Designing a Minibinder for a Leucothrix Ribosomal Subunit Interface Protein

An arginine-rich surface is an awkward thing to bind. Each arginine ends in a charged group that is costly to take out of water, yet its stem can pack like a nonpolar side chain. The site on this Leucothrix ribosomal subunit interface protein mixed arginines with aromatic rings and polar amides, mostly along helices. All structures and effects described here were computed, not measured.

The target sequence was: MQTTIHSNDFTLTDALENFIKQQVSQSMAKCSDKIESLKIRLKDVNDPKQVKECSVEVRLAHQAPIVVSKRSDNAYASIREAVSRASRTTLRRVKKRRVKKAGLQL

The starting binder, 74 residues long, was: SPSERQALRRALERRFNRLNKMLYRYEEEAEEGGGPHEERAREKARLEREFRIVMRLLEILDELDEAERRRRQR

Folding the sequences together gives this model.
């Protein structure tokens, strides 16, 4: 499972990058063998009250990618929310695919 | 100091991971229609408040690292 992290308009330090990779590894562990790649985009949406956006794209074999975006006034919160939602959505889709393969041919 | 900042960051990251696991469990229960919620809602809110503090402290450490980086680039 390959993870790529991009950032716009704020500095992606080595510490933050390592933290994100650790969070992704922990959250996606149950479905990591089904994931081809992960792309994470961090964006500081500049306004008087700075908004941090984290977008997670999960690319699965032979399926449309899963894309989740979350915003918060805190970068760590947006990362946590986006990664958690992406993990739950991926697991749900993986479960649905096994059920479909097993018997819903009509 | 840099050594103290690193130790603090590691401690905050450990606490982040623990809080994340605890809150993930509450989020699963909400999706499955869990039972009575008054005491659990209070405990969840307490955990969320602590989580925001931990996340803010991590941001402060990042701001300090960024300020040091900008000083060196000038």
């Amino acid at each position: 499972m390959q993870t790529t992290i991009h950032s716009n308009d704020f500095t992606l330090t080595d510490a933050l990058e390592n933290f994100i990779k650790q969070q992704v590894s922990q959250s996606m562990a149950k479905c990591s063998d089904k994931i081809e790649s992960l792309k994470i985009r961090l964006k500081d949406v500049n306004d008087p009250k700075q908004v941090k956006e984290c977008s997670v794209e999960v690319r699965l074999a032979h399926q449309a990618p899963i894309v989740v975006s979350k915003r918060s006034d805190n970068a760590y919160a947006s990362i946590r929310e986006a990664v958690s939602r992406a993990s739950r959505t991926t697991l749900r889709r993986v479960k649905k695919r096994r059920v479909k393969k097993a018997g819903l041919q009509l | 100091s840099p050594s103290e900042r690193q130790a603090l960051r590691r401690a905050l990251e450990r606490r982040f991971n623990r809080l994340n696991k605890m809150l993930y469990r509450y989020e699963e229960e909400a999706e499955e229609g869990g039972g009575p919620h008054e005491e659990r809602a209070r405990e969840k809110a307490r955990l969320e408040r602590e989580f925001r503090i931990v996340m803010r402290l991590l941001e402060i450490l990042d701001e300090l690292d960024e300020a040091e980086r900008r000083r060196r680039q000038r």

The binder presented two helices. On the first, Phe16 lay against target Phe19, Gln23 and Arg80, while Glu27 formed salt bridges with target Arg80 and Arg88. The second met target residues from Asp73 to Arg80. Each candidate was made from, and compared with, the best design so far, called the baseline.

The first candidate carried Glu31→Lys in the first helix and came out about level in the prediction. The glutamate had packed against target Arg88 and formed a salt bridge with it. Lysine, with the opposite charge, found no lasting partner, and the binder sat differently, so this was not a clean test of the bridge. The baseline stayed.

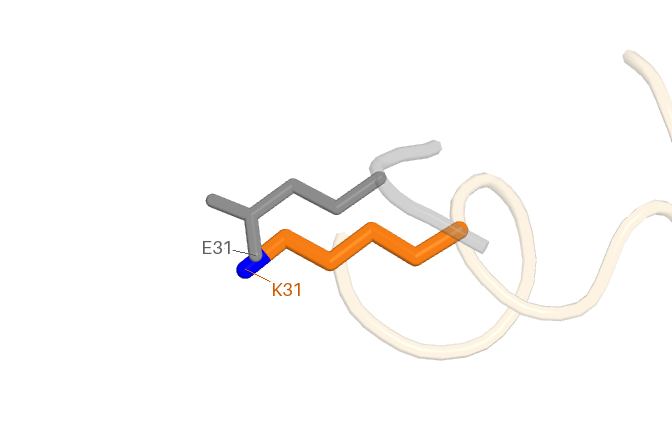
Glu31→Lys, with the old binder laid onto the new pose, the old side chain gray and the new one orange; target residues, blue in other close-ups, are too distant to appear. Only one of the repeated predictions is pictured each time, with dashes for its possible hydrogen bonds; the discussion ignores those that don't recur across predictions.

Asn17→Glu in the first helix, paired with Leu58→Ile in the second, fell far behind in the prediction. Asn17 had hydrogen-bonded to target Gln23, and Leu58 had rested on target Tyr76. The candidate could not be placed reliably. Either the new charge or isoleucine's branching near the backbone might have interfered, and neither change was kept.

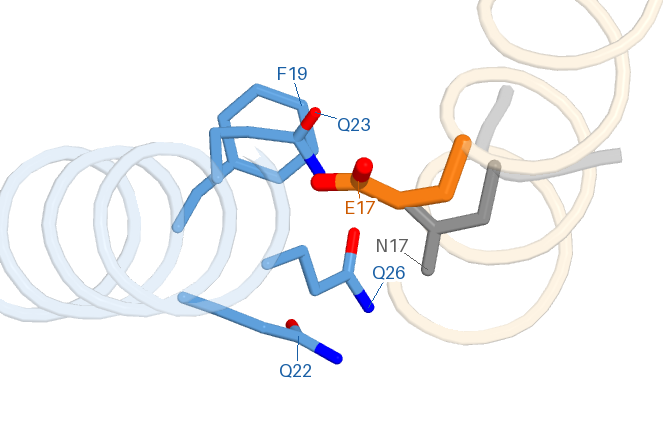
Asn17→Glu, laid onto the earlier pose, beside target Phe19, Gln22, Gln23 and Gln26.

With Asn17→Met alone, computed binding also went down sharply. The hydrogen bond to target Gln23 disappeared, and the binder adopted another pose in which methionine only grazed target Lys52, Asn74 and Ala75. The flexible side chain apparently failed to hold this design in its original position, and it was discarded.

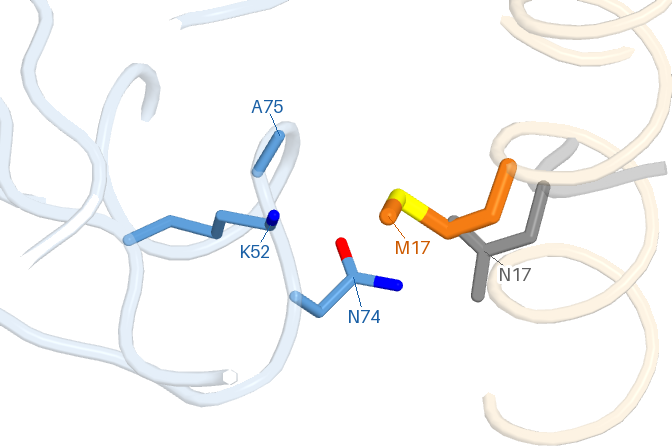
Asn17→Met near target Lys52, Asn74 and Ala75, with the old binder laid onto the new pose.

Lys21→Pro, within the first helix, was predicted to be advantageous. Neither residue had a lasting contact with the target, but the neighbors gained some: binder Leu23 packed against target Arg80, and binder Tyr24 met target Ser84 and hydrogen-bonded to Ser87. Proline lacks the backbone NH that a regular helix needs, so it may have bent the helix into a closer fit. This candidate became the baseline.

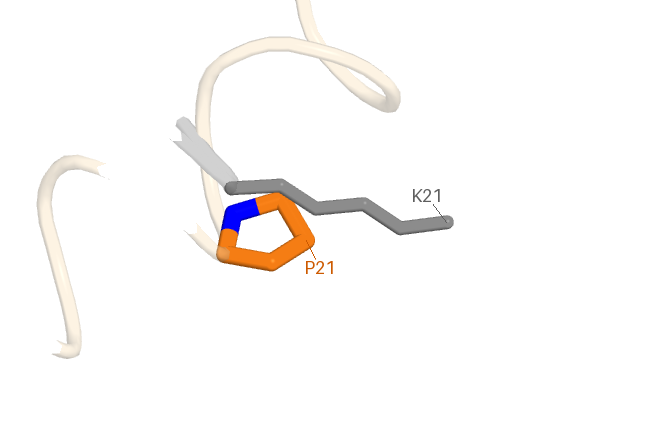
Lys21→Pro, with no target residue close enough to draw.

The next candidate combined Asn17→Leu with Arg74→Gln at the binder's end, and the pair was predicted to be tolerated. In the new baseline, Asn17 hydrogen-bonded to target Gln26. Leucine kept a backbone hydrogen bond to that residue and packed against target Gln22, while binder position 74 remained clear of the target. A nonpolar residue could thus occupy position 17 in this setting, but the baseline stood.

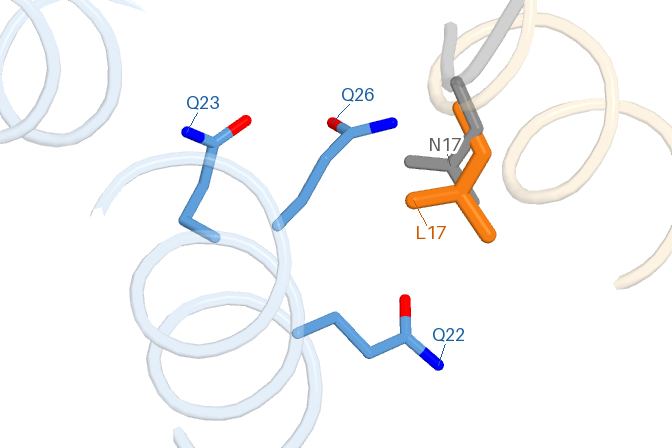
Asn17→Leu beside target Gln22, Gln23 and Gln26.

Phe16→Pro together with Leu58→Lys was predicted to be severely damaging. Phe16 had covered target Phe19, Gln23 and Arg80, and Leu58 had lain on target Tyr76; afterward no dependable pose emerged. One change removed a broad ring and could have distorted the helix, while the other put a charge at a nonpolar contact. Their effects could not be separated, and both were dropped.

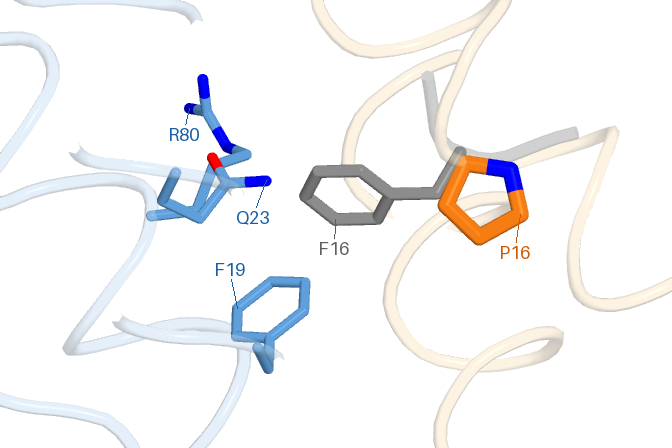
Phe16→Pro with target Phe19, Gln23 and Arg80.

Asn20→Tyr, in the first helix, left computed binding about where it was. Asparagine had hydrogen-bonded to target Gln23 and Arg80. Tyrosine instead packed against target Arg80 and Ser84 and hydrogen-bonded to Ser27. The new packing seemed to offset the lost polar contacts, and Asn20 stayed.

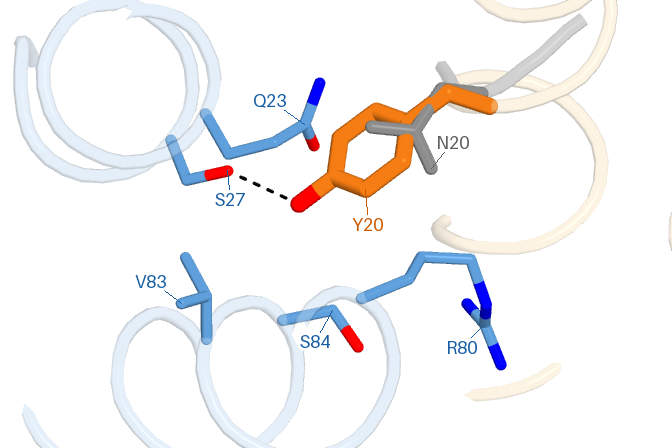
Asn20→Tyr among target Gln23, Ser27, Arg80, Val83 and Ser84.

A candidate with Asn20→Gln and Glu31→Met came out far behind in the prediction, and its position on the target was uncertain. In the baseline, Glu31 formed salt bridges with target Arg85, Arg88 and Arg92, which neutral methionine could not supply. Glutamine's extra carbon might also have misplaced the amide that had served target Gln23 and Arg80. Both positions had accepted other changes, so the cause remained open. Neither change was retained.

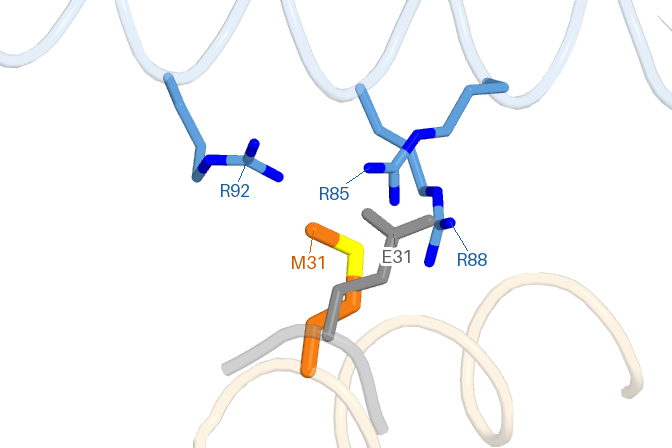
Glu31→Met with target Arg85, Arg88 and Arg92.

When Asn17→Phe was combined with Met55→Ala in the second helix, computed binding went up. Asparagine had offered a hydrogen bond to target Gln26, whereas the phenyl ring spread across target Phe19, Gln22, Gln23 and Gln26, with the backbone bonding to Gln26. A flat ring can pack against glutamine stems as well as against another ring.

Ala55 gave up methionine's packing on target Tyr76 and Ala77 but kept the backbone hydrogen bond to Asn74. Meanwhile binder Phe16 lost touch with target Gln23 and reached Tyr76, perhaps helped by the vacated space. Neither change was tested alone, so the credit belonged to the pair, and both joined Pro21 in the baseline.

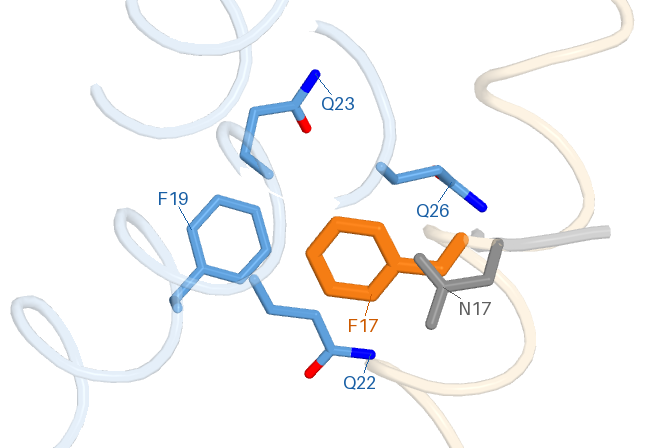
Asn17→Phe beside target Phe19, Gln22, Gln23 and Gln26.

Arg52→His, in the second helix, made little difference to the prediction. The arginine had formed a salt bridge with target Asp73 in the starting design, but it no longer had a stable partner, and histidine found none either. The baseline was unchanged.

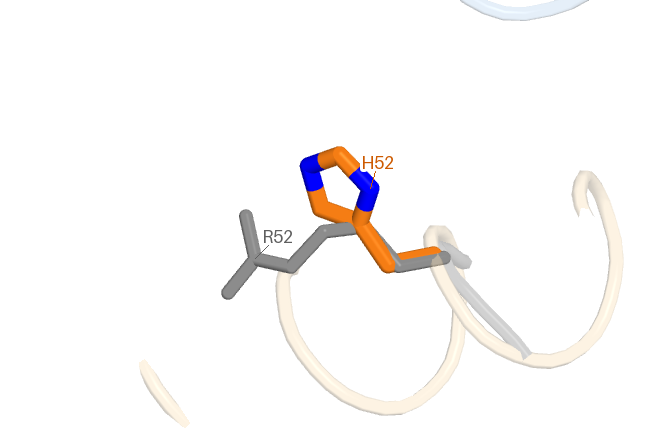
Arg52→His, with no target residue in range.

Glu48→Lys with Ile53→Thr, both in the second helix, was predicted to be tolerated. Neither position engaged the target before or after, which probably explained why a charge reversal and a loss of nonpolar bulk mattered so little. They were not carried forward.

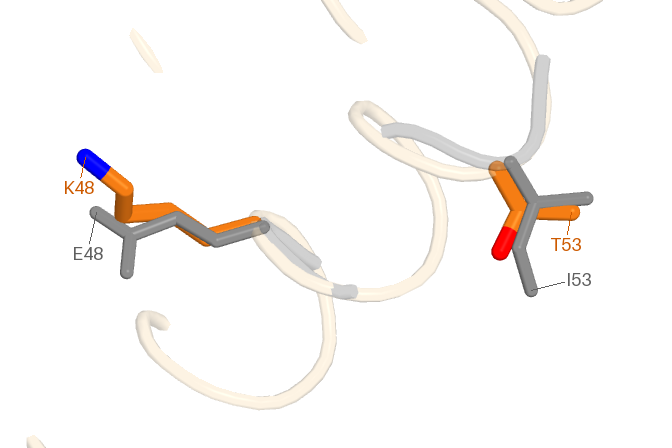
Glu48→Lys and Ile53→Thr, with no target residue nearby.

Phe16→Met, accompanied by Glu59→Trp in the second helix, came out behind in the prediction. Methionine still reached target Phe19 but lost Tyr76 and Arg80, and binder Phe17 drew away from target Phe19 and Gln23. Tryptophan packed against target Lys52, Asn74, Ala75 and Tyr76 but gave up glutamate's hydrogen bond to Asn74. Its added surface apparently did not repay these losses, although either change could have been responsible. Both were set aside.

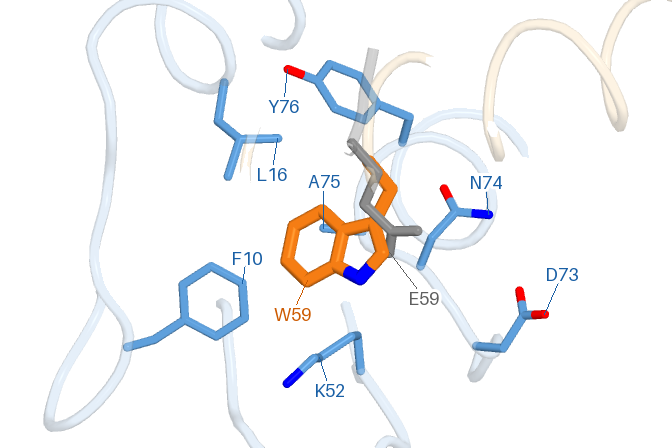
Glu59→Trp with target residues including Lys52, Asn74, Ala75 and Tyr76.

For Glu13→Asn, in the first helix, computed binding held roughly steady. Both side chains merely brushed target Phe19, suggesting that charge mattered little at this edge of the interface. Glu13 remained.

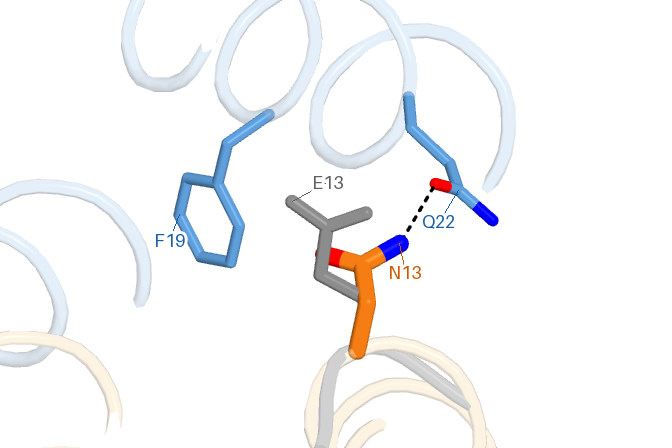
Glu13→Asn near target Phe19 and Gln22.

Glu31→Asp with Glu48→Lys finished about even with the baseline in the prediction. The shorter acid kept its packing and salt bridge with target Arg88 but lost the bridge to Arg92, while Lys48 stayed away from the target. Binder Glu27 gained a hydrogen bond to target Ser84 and binder Glu28 met Arg88, possibly compensating. The baseline was kept.

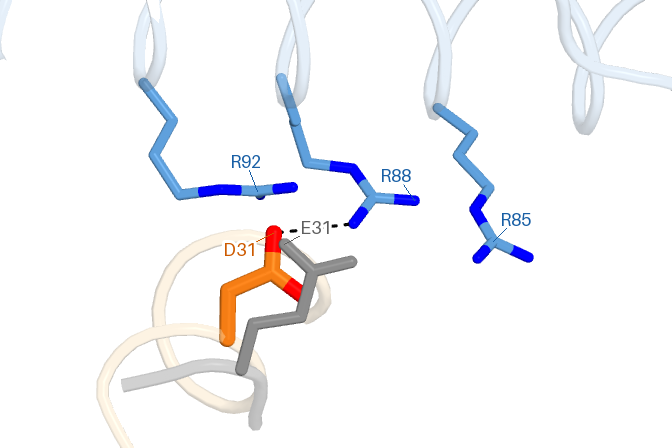
Glu31→Asp with target Arg85, Arg88 and Arg92.

Another candidate paired Glu38→Gly with Glu48→Lys and had no clear predicted effect. Glycine tends to weaken helices, but position 38 lay near the start of the second helix, where flexibility may cost less. Neither position contacted the target, and neither change was adopted.

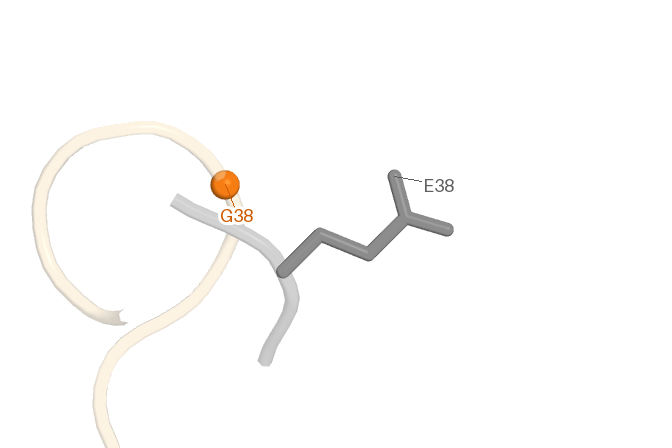
Glu38→Gly, with no target residue close enough to show.

Glu13→Leu with Tyr24→Asp was predicted to be tolerated. Leucine, like glutamate, only skimmed target Phe19. Tyr24 had lain across target Ser84, Ser87 and Arg88, hydrogen-bonding to Ser87; aspartate instead formed salt bridges with Arg80 and Arg88 and a hydrogen bond to Ser84. Charge pairing seemed able to substitute for ring packing here, but without a gain the baseline stayed.

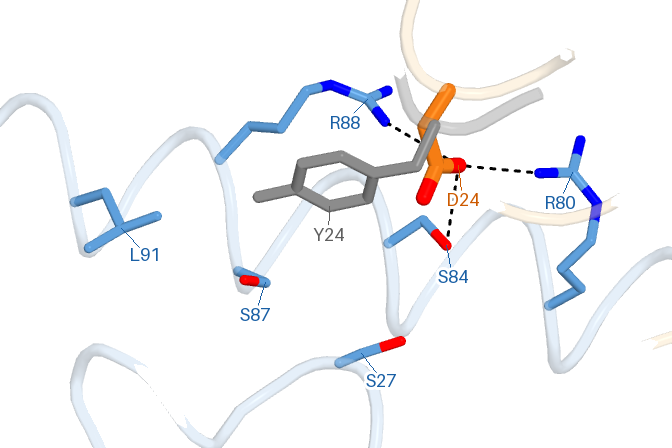
Tyr24→Asp among target residues including Arg80, Ser84, Ser87 and Arg88.

With Glu31→Asp and Arg56→Gln, computed binding scarcely moved. Aspartate this time formed salt bridges with target Arg85 as well as Arg88 and Arg92, while position 56 in the second helix had only a glancing contact with target Asn74 before and after. Reaching more arginines brought no evident benefit, and the changes were not kept.

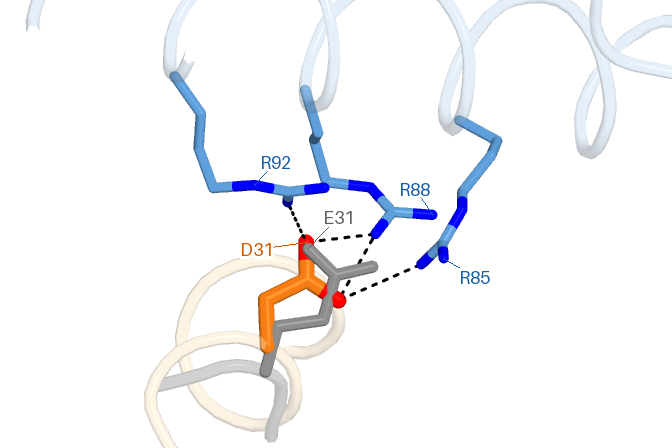
Glu31→Asp, from the candidate with Arg56→Gln, facing target Arg85, Arg88 and Arg92.

The best design overall carried Asn17→Phe, Lys21→Pro and Met55→Ala. It came out far ahead of the starting binder in the prediction, and its interface was modelled with confidence.

Its sequence was: SPSERQALRRALERRFFRLNPMLYRYEEEAEEGGGPHEERAREKARLEREFRIVARLLEILDELDEAERRRRQR

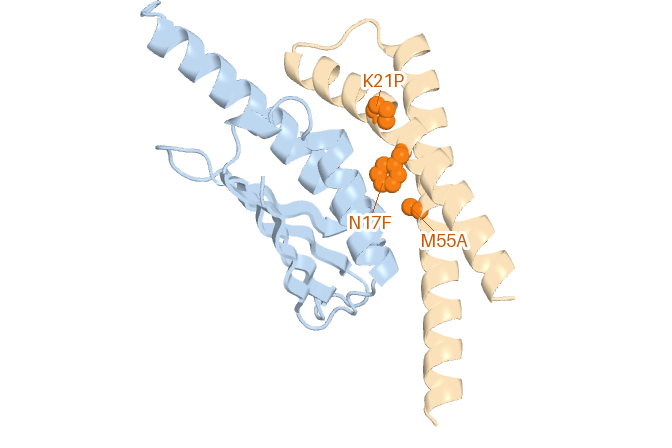
The final complex, with the target pale blue, the binder pale orange, and the changed side chains Phe17, Pro21 and Ala55 as orange spheres.

The predictions favored aromatic rings at binder positions 16 and 17, covering target Phe19, Tyr76, Arg80 and the neighboring glutamines, in combination with a small residue at 55. They also favored proline at 21, which seemed to act through helix shape. Binder Asn20 supplied a compact hydrogen-bonding group, though tyrosine also served. Binder Leu23 and Phe51 packed against target Arg80, position 24 accepted tyrosine or aspartate, and acids at 27 and 31 answered the target's arginines. On the second helix, nonpolar Leu58 and acidic Asp62 met target Tyr76, while Glu59 hydrogen-bonded to target Asn74. Binder positions 23, 27, 51 and 62 were never varied, so their roles were inferred from contacts alone.

The predictions argued against methionine at binder position 17, at least in the starting design. They also counselled caution in replacing Phe16 or Leu58, or in combining Gln20 with Met31, although all that evidence came from paired changes. Changes away from the interface mostly had little predicted effect, unless, like the proline, they altered how neighboring residues met the target.